Biochemist: The target is a CHASE3 domain-containing protein from Pseudomonadota.

Target sequence: MHLKAKLKIYYFTAIFSVFFAIAGFSYNTWRMEVTEDNNNIRTAAFEVIIVLAELEQVIYAAHYDQNESEGNPRVGWVKVGLASDLSALVGPEIENSMKKVTAEWSDASPYLTDRDTNVKPLIDSITEVRMKIKHVLKTLD

Starting minibinder: KELIIESFENFYEQTVQFSKQVKKSYQEMIKQIRSVPPSERPAVRRKSRKQIKQKLKQERKNLKQSAAQALELIEK

Computed backbone of the complex, before any changes:
Amino acid sequence: MHLKAKLKIYYFTAIFSVFFAIAGFSYNTWRMEVTEDNNNIRTAAFEVIIVLAELEQVIYAAHYDQNESEGNPRVGWVKVGLASDLSALVGPEIENSMKKVTAEWSDASPYLTDRDTNVKPLIDSITEVRMKIKHVLKTLD
Amino acid sequence: KELIIESFENFYEQTVQFSKQVKKSYQEMIKQIRSVPPSERPAVRRKSRKQIKQKLKQERKNLKQSAAQALELIEK
């Protein structure tokens, strides 16, 4: 009788401890999933920014130097495509902003080596994407 | 969290500076080419292209290293 009462108390305590462990594990799992999603967004954002910097190098090499090797428009199309695909991982606002970059690139790319071509709208569209990414990253948990 | 934000802002600023430096490098090359007689311009252009290519390759490497350092903070 006395031993059975002690066993019931230990058994109840063990069950209660299991409930607390489950609750703690569930909370920690939820926090790890949120953190992982934000880190994937950060990783994609870094890649988009690097790719856009490389696109700017192609633009300037073609426009100022008429350099078809360093300013190859085929490389520019690859950079635009990659940045656009990665932008979806950053967020829908960034993906939509990349549509403007793609349109400006498409319009300018056949004429980049012409010194009279106005590349400012293309460069400004790239700058806008970069700035929007900065804003997104500042608002992540 | 604050370390991640600071690391990204450092990377972002380096990217902005890289973009400005790329534009400036090509503009300065064009000014240098215009300052010499036409017979010398092909040689000056070849030399300047080589210098810019090497400089920007190193700057891209530094930028990618800055991104990698920021991403390492995320893992910890």

Nothing here is measured: all structures and effects on binding are predictions. What does F18R/I74L do to the binder?

Structural biologist: Predicted binding is weaker. On the binder's first helix, Phe18 rests against the target's Ala53, whereas arginine hydrogen-bonds to that residue's backbone and to nearby Gln57. The binder's Arg60 loses its own bond to Gln57, so the arginines may compete. On the second helix, Leu74 keeps isoleucine's contacts with the target's Asn39 and Arg42.

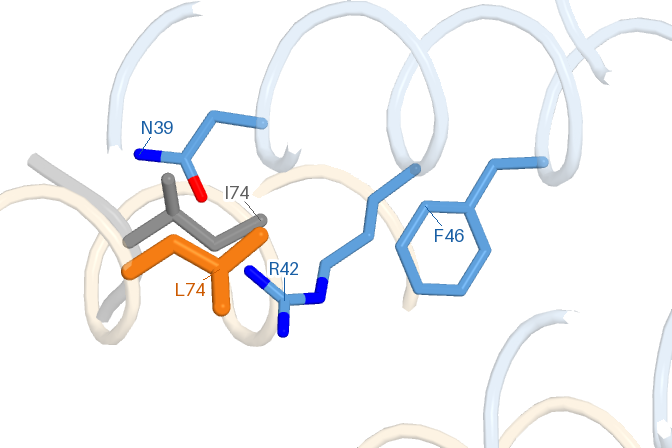
I74L beside the target's Asn39, Arg42 and Phe46, with the old side chain gray, the new one orange and target residues blue. Here and below, any dashes link polar atoms that lie close in one sampled model; a bond that most other predictions lack is treated as absent in the text.

Biochemist: What about F18L/S19P?

Structural biologist: That is expected to hurt badly. Leu18 has no steady contact with the target. Pro19 touches the target's Ala53 and Glu56, but gives up serine's hydrogen bonds to Glu56 and Arg130. Proline also lacks the backbone hydrogen that holds a helix together, which may add to the cost.

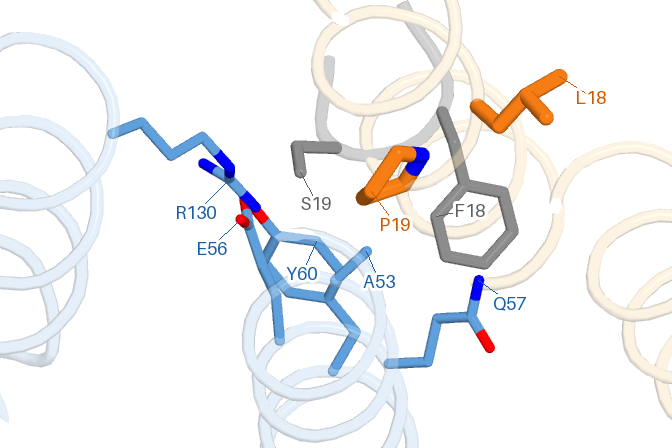
F18L/S19P with the target's Ala53, Glu56, Gln57, Tyr60 and Arg130.

Biochemist: And K23H/L71H?

Structural biologist: Predicted binding weakens. Like lysine, His23 meets the target's Tyr60, and it adds a hydrogen bond to Tyr64. On the second helix, Leu71 covers the target's Thr43 and Phe46, but histidine keeps only Thr43. Losing nonpolar cover for that aromatic ring may outweigh the new bond.

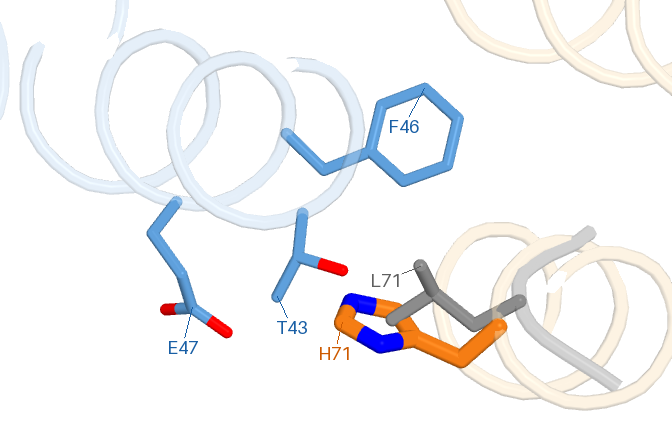
L71H near the target's Thr43, Phe46 and Glu47.

Biochemist: How does F8Y/L63E fare?

Structural biologist: Predicted binding is much weaker. The binder's Phe8 sits among the target's Phe46, Ile49, Lys134 and Leu137. Tyrosine keeps these and reaches Ile133, but brings a hydroxyl into a largely greasy patch. Glu63, like leucine, only grazes the target's Ala53, and its charge may sit poorly between the helices. Either could be responsible.

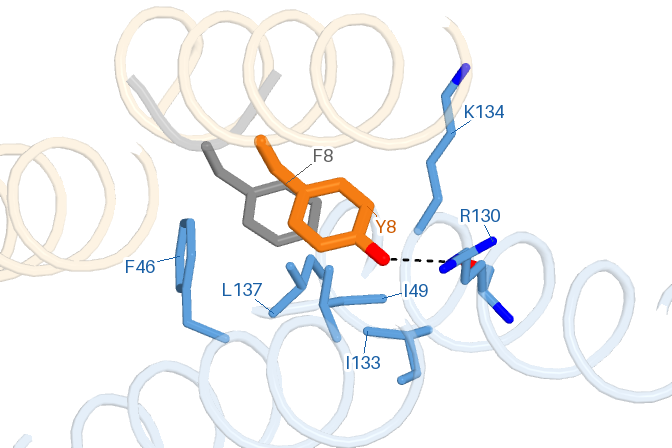
F8Y among the target's Phe46, Ile49, Arg130, Ile133, Lys134 and Leu137.

Biochemist: What happens with K23M/R60K?

Structural biologist: This mutant is expected to hurt a great deal. Met23 retains the contact with the target's Tyr60. Lys60 in the binder still lies against the target's Glu54, but loses arginine's hydrogen bond to Gln57. Arginine's longer, forked end may suit that site, though the edits aren't separated.

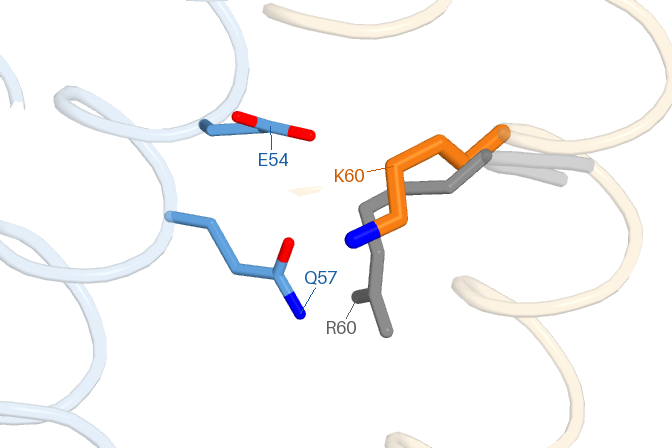
R60K beside the target's Glu54 and Gln57.

Biochemist: And F8I/E75N?

Structural biologist: Predicted binding is stronger, making this the best design so far. Of phenylalanine's partners on the target, Ile8 keeps only Leu137. However, the binder's Glu9 gains a salt bridge to the target's Lys134, and its Tyr12 reaches the target's Met131, so the smaller side chain may let the helix settle differently. At the end of the second helix, Asn75 hydrogen-bonds to the target's Asn39, where glutamate had no lasting partner. Both edits carry forward.

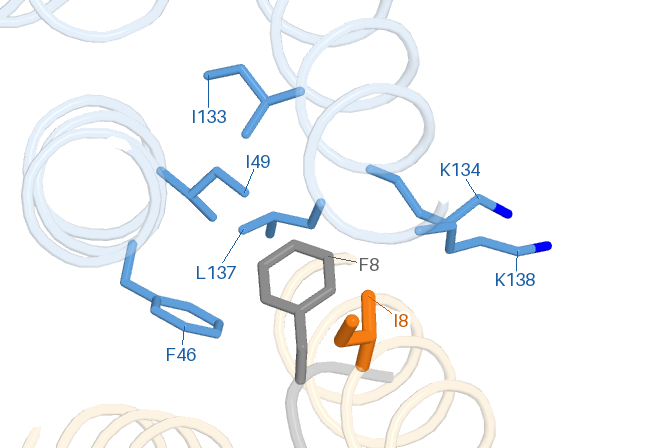
F8I with the target's Phe46, Ile49, Ile133, Lys134, Leu137 and Lys138.

Biochemist: From there, what does Y12N/F18K do?

Structural biologist: It makes predicted binding far weaker. The binder's Tyr12 spans the target's Arg130, Met131 and Lys134, while the short, polar asparagine only brushes Lys134. Lys18 loses the contact with the target's Ala53. Both edits remove a broad nonpolar surface, which probably explains the loss.

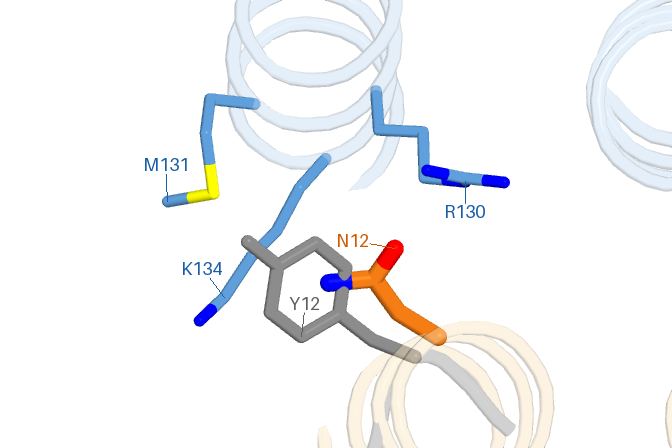
Y12N against the target's Arg130, Met131 and Lys134.

Biochemist: What about I8F/L63M?

Structural biologist: That is expected to hurt. Restored Phe8 touches the target's Phe46 as well as Leu137, and Met63 now sits against its Ile50 and Ala53. Yet the binder's Glu9 loses its bridge to the target's Lys134, and its Tyr12 leaves Met131. This fits the idea that a ring at position 8 displaces its neighbours, although methionine could contribute.

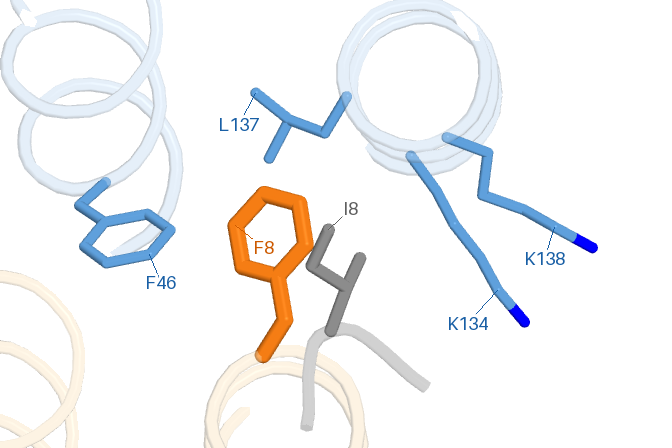
I8F with the target's Phe46, Lys134, Leu137 and Lys138.

Biochemist: And M29K/K53N?

Structural biologist: Predicted binding falls sharply. Lys29 keeps methionine's contact with the target's Asp65 and adds a salt bridge, but the binder's Arg45 and Arg49 lose their hydrogen bonds to that aspartate's backbone. Another positive charge may crowd the site. Asn53 still touches the target's Glu70 but, being neutral, cannot keep lysine's salt bridge.

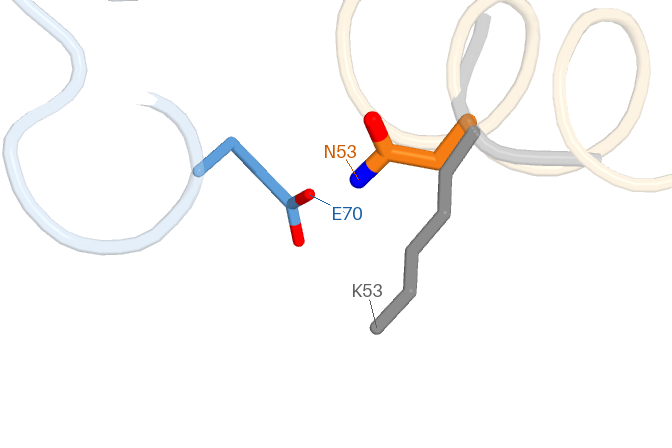
K53N beside the target's Glu70.

Biochemist: How does Y26M/R49K do?

Structural biologist: Predicted binding is much weaker, and the mutant cannot be placed reliably on the target, so its contacts are unknown. In the best design so far, the binder's Tyr26 lies against the target's Tyr60, Ala61 and Asp65, while its Arg49 holds Asp65 and touches Asn67. Changing both may undo this end of the interface.

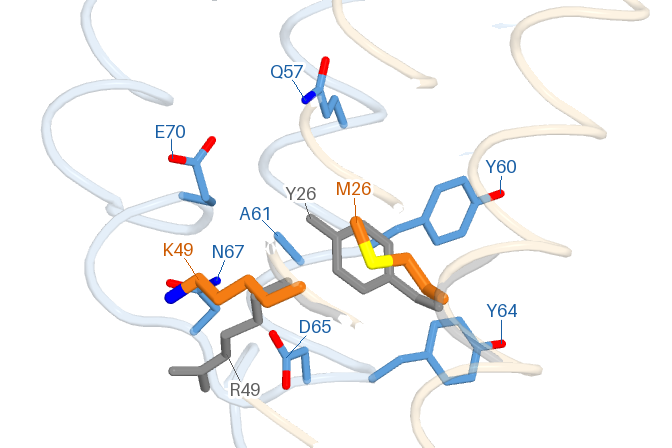
Y26M/R49K laid onto the earlier design's pose, near the target's Tyr60, Ala61, Asp65 and Asn67.

Biochemist: And Y26W/L71E?

Structural biologist: It is expected to hurt severely, and again the binding arrangement is too uncertain to read. Tryptophan may be too bulky for tyrosine's site, and glutamate replaces a leucine lying against the target's Arg42 and Phe46, where a charge could suit the ring poorly. Both explanations are guesses.

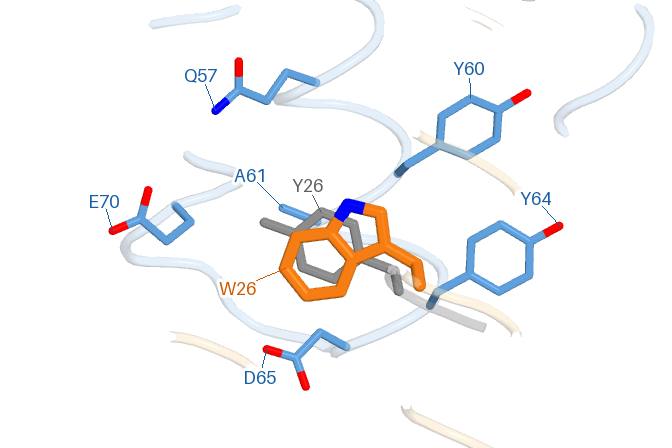
Y26W near the target's Tyr60, Ala61, Tyr64 and Asp65.

Biochemist: What comes of I5Y/F11I?

Structural biologist: Predicted binding is about the same, so neither edit is kept. Ile5 hardly reaches the target's Lys138, whereas tyrosine leans on it and hydrogen-bonds to its backbone. Phe11 covers the target's Phe46, Ile49 and Ile50, but isoleucine keeps only Phe46. A gain and a loss may cancel.

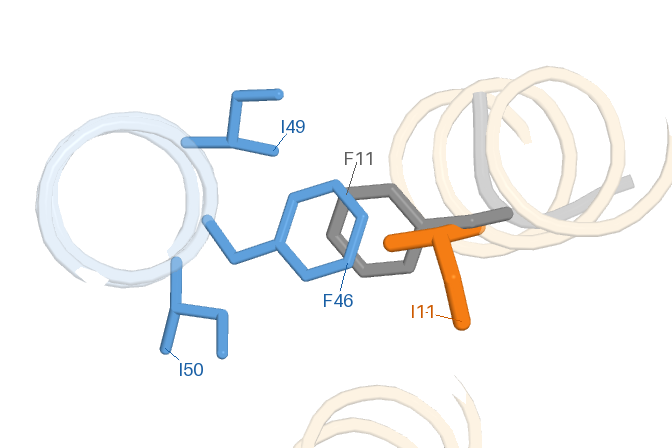
F11I with the target's Phe46, Ile49 and Ile50.

Biochemist: What about S19V/K64R?

Structural biologist: This is expected to help, and it becomes the best design so far. Val19 trades serine's hydrogen bond to the target's Glu56 for close contact with Ala53 and Glu56, while keeping the backbone hydrogen that proline lacks. Arg64 stays against the target's Ile50, as lysine did, and adds salt bridges to Glu47 and Glu54. Its broad, positive end plausibly suits that acidic pair. Both edits carry forward, with their shares unresolved.

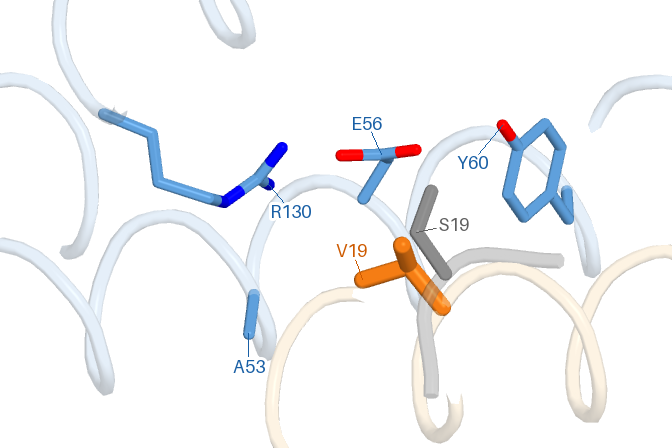
S19V with the target's Ala53, Glu56, Tyr60 and Arg130.

Biochemist: And V22A/I30G on that design?

Structural biologist: Predicted binding hardly changes, and the edits are not kept. Val22 contacts the target's Gln57 and Tyr60, while alanine only skims Tyr60. Gly30 gives up isoleucine's contact with the target's Tyr64. The binder's Phe18 now reaches Gln57, perhaps compensating, but the contacts don't fully explain the tolerance.

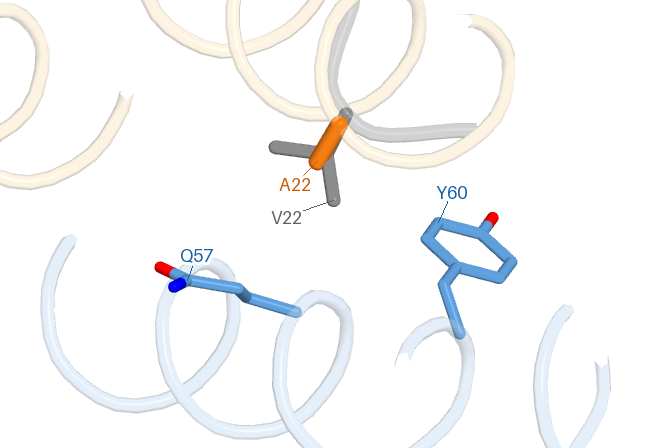
V22A beside the target's Gln57 and Tyr60.

Biochemist: What does Y12I/K23V do?

Structural biologist: It leaves predicted binding roughly level, so the best design so far stands. Ile12 keeps the target's Arg130 and Lys134 and swaps Met131 for Ile49. Given the asparagine mutant, nonpolar bulk may matter more here than a ring. Val23 meets the target's Tyr60 and Tyr64, just as lysine now does.

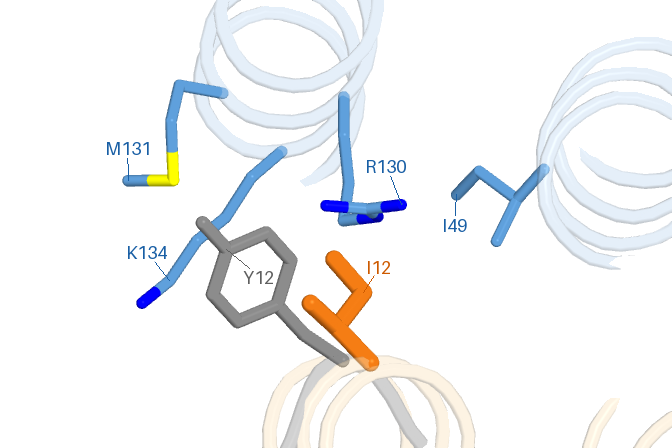
Y12I with the target's Ile49, Arg130, Met131 and Lys134.

Biochemist: And K23I/R49H?

Structural biologist: That is expected to hurt greatly. Ile23 keeps the target's Tyr60 but loses Tyr64. His49 hydrogen-bonds to the target's Asp65 and Asn67 and touches Glu70, but this shorter, mostly neutral residue loses arginine's salt bridge to Asp65. Since the similar valine was tolerated at 23, position 49 is the likelier cause.

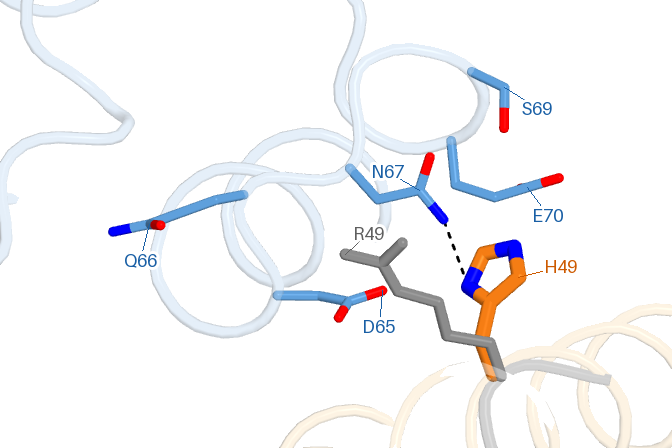
R49H near the target's Asp65, Gln66, Asn67, Ser69 and Glu70.

Biochemist: What about R49K/A67L?

Structural biologist: Predicted binding is far weaker. Lys49 keeps the salt bridge to the target's Asp65, but loses the hydrogen bond to its backbone and the close fit against Asp65 and Asn67. Leu67 keeps alanine's contact with the target's Phe46 and adds Ile50, though it could crowd them. Every mutant replacing Arg49 fares much worse, always with a second edit, suggesting that charge alone is insufficient.

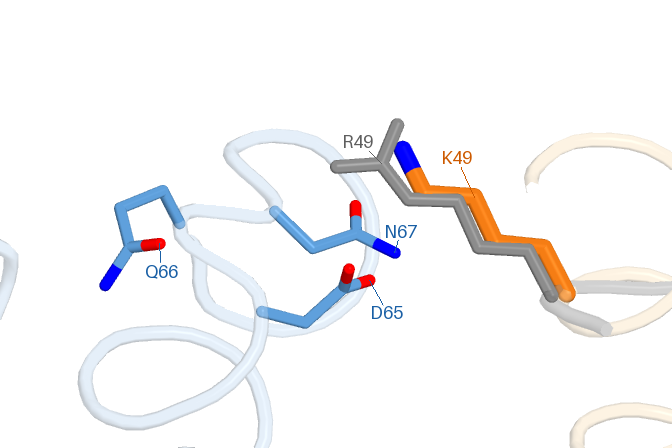
R49K beside the target's Asp65, Gln66 and Asn67.

Biochemist: Which design comes out best overall?

Structural biologist: The one carrying F8I/S19V/K64R/E75N. Its predicted binding is far stronger than the starting design's, and its interface is modelled with confidence.

Final sequence: KELIIESIENFYEQTVQFVKQVKKSYQEMIKQIRSVPPSERPAVRRKSRKQIKQKLKQERKNLRQSAAQALELINK

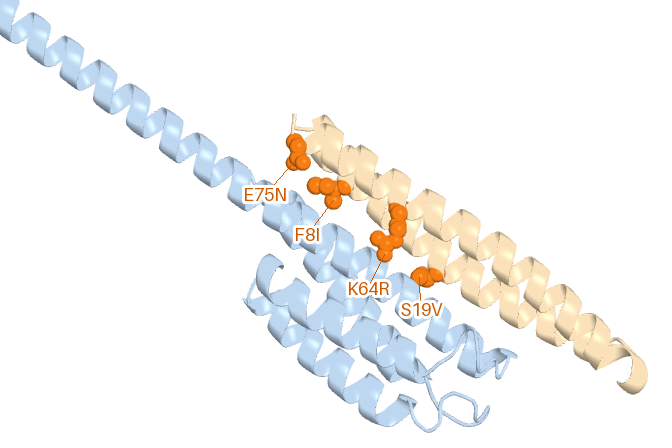
The final complex, with the target pale blue, the binder pale orange and side chains that differ from the start as orange spheres.

Biochemist: So what does this target want from a binder?

Structural biologist: The predictions favor two helices with nonpolar side chains along the target's helical face and arginines at its acidic sites. Edits came in pairs, so each preference is an inference.

On the binder's first helix, they favor isoleucine over a ring at 8, beside the target's Leu137, and nonpolar bulk at 12, against its Arg130 and Lys134. Phe18 and Val19 suit the area around the target's Ala53, and Tyr26 fits beside its Tyr60 and Ala61. Binder positions 22 and 30 seem more forgiving.

On the second helix, they favor Arg49 for the target's Asp65, Lys53 for its Glu70, Arg60 for its Gln57, and Arg64 between its Glu47 and Glu54. The binder's Phe11 and Leu71 cover the target's Phe46, while its Asn75 offers a hydrogen bond to the target's Asn39.

They disfavor proline within the first helix, polar replacements at binder positions 12, 18 and 71, extra positive charge at 29, and lysine in place of arginine at 49 or 60. A new contact is not expected to help if it costs the neighbouring residues theirs.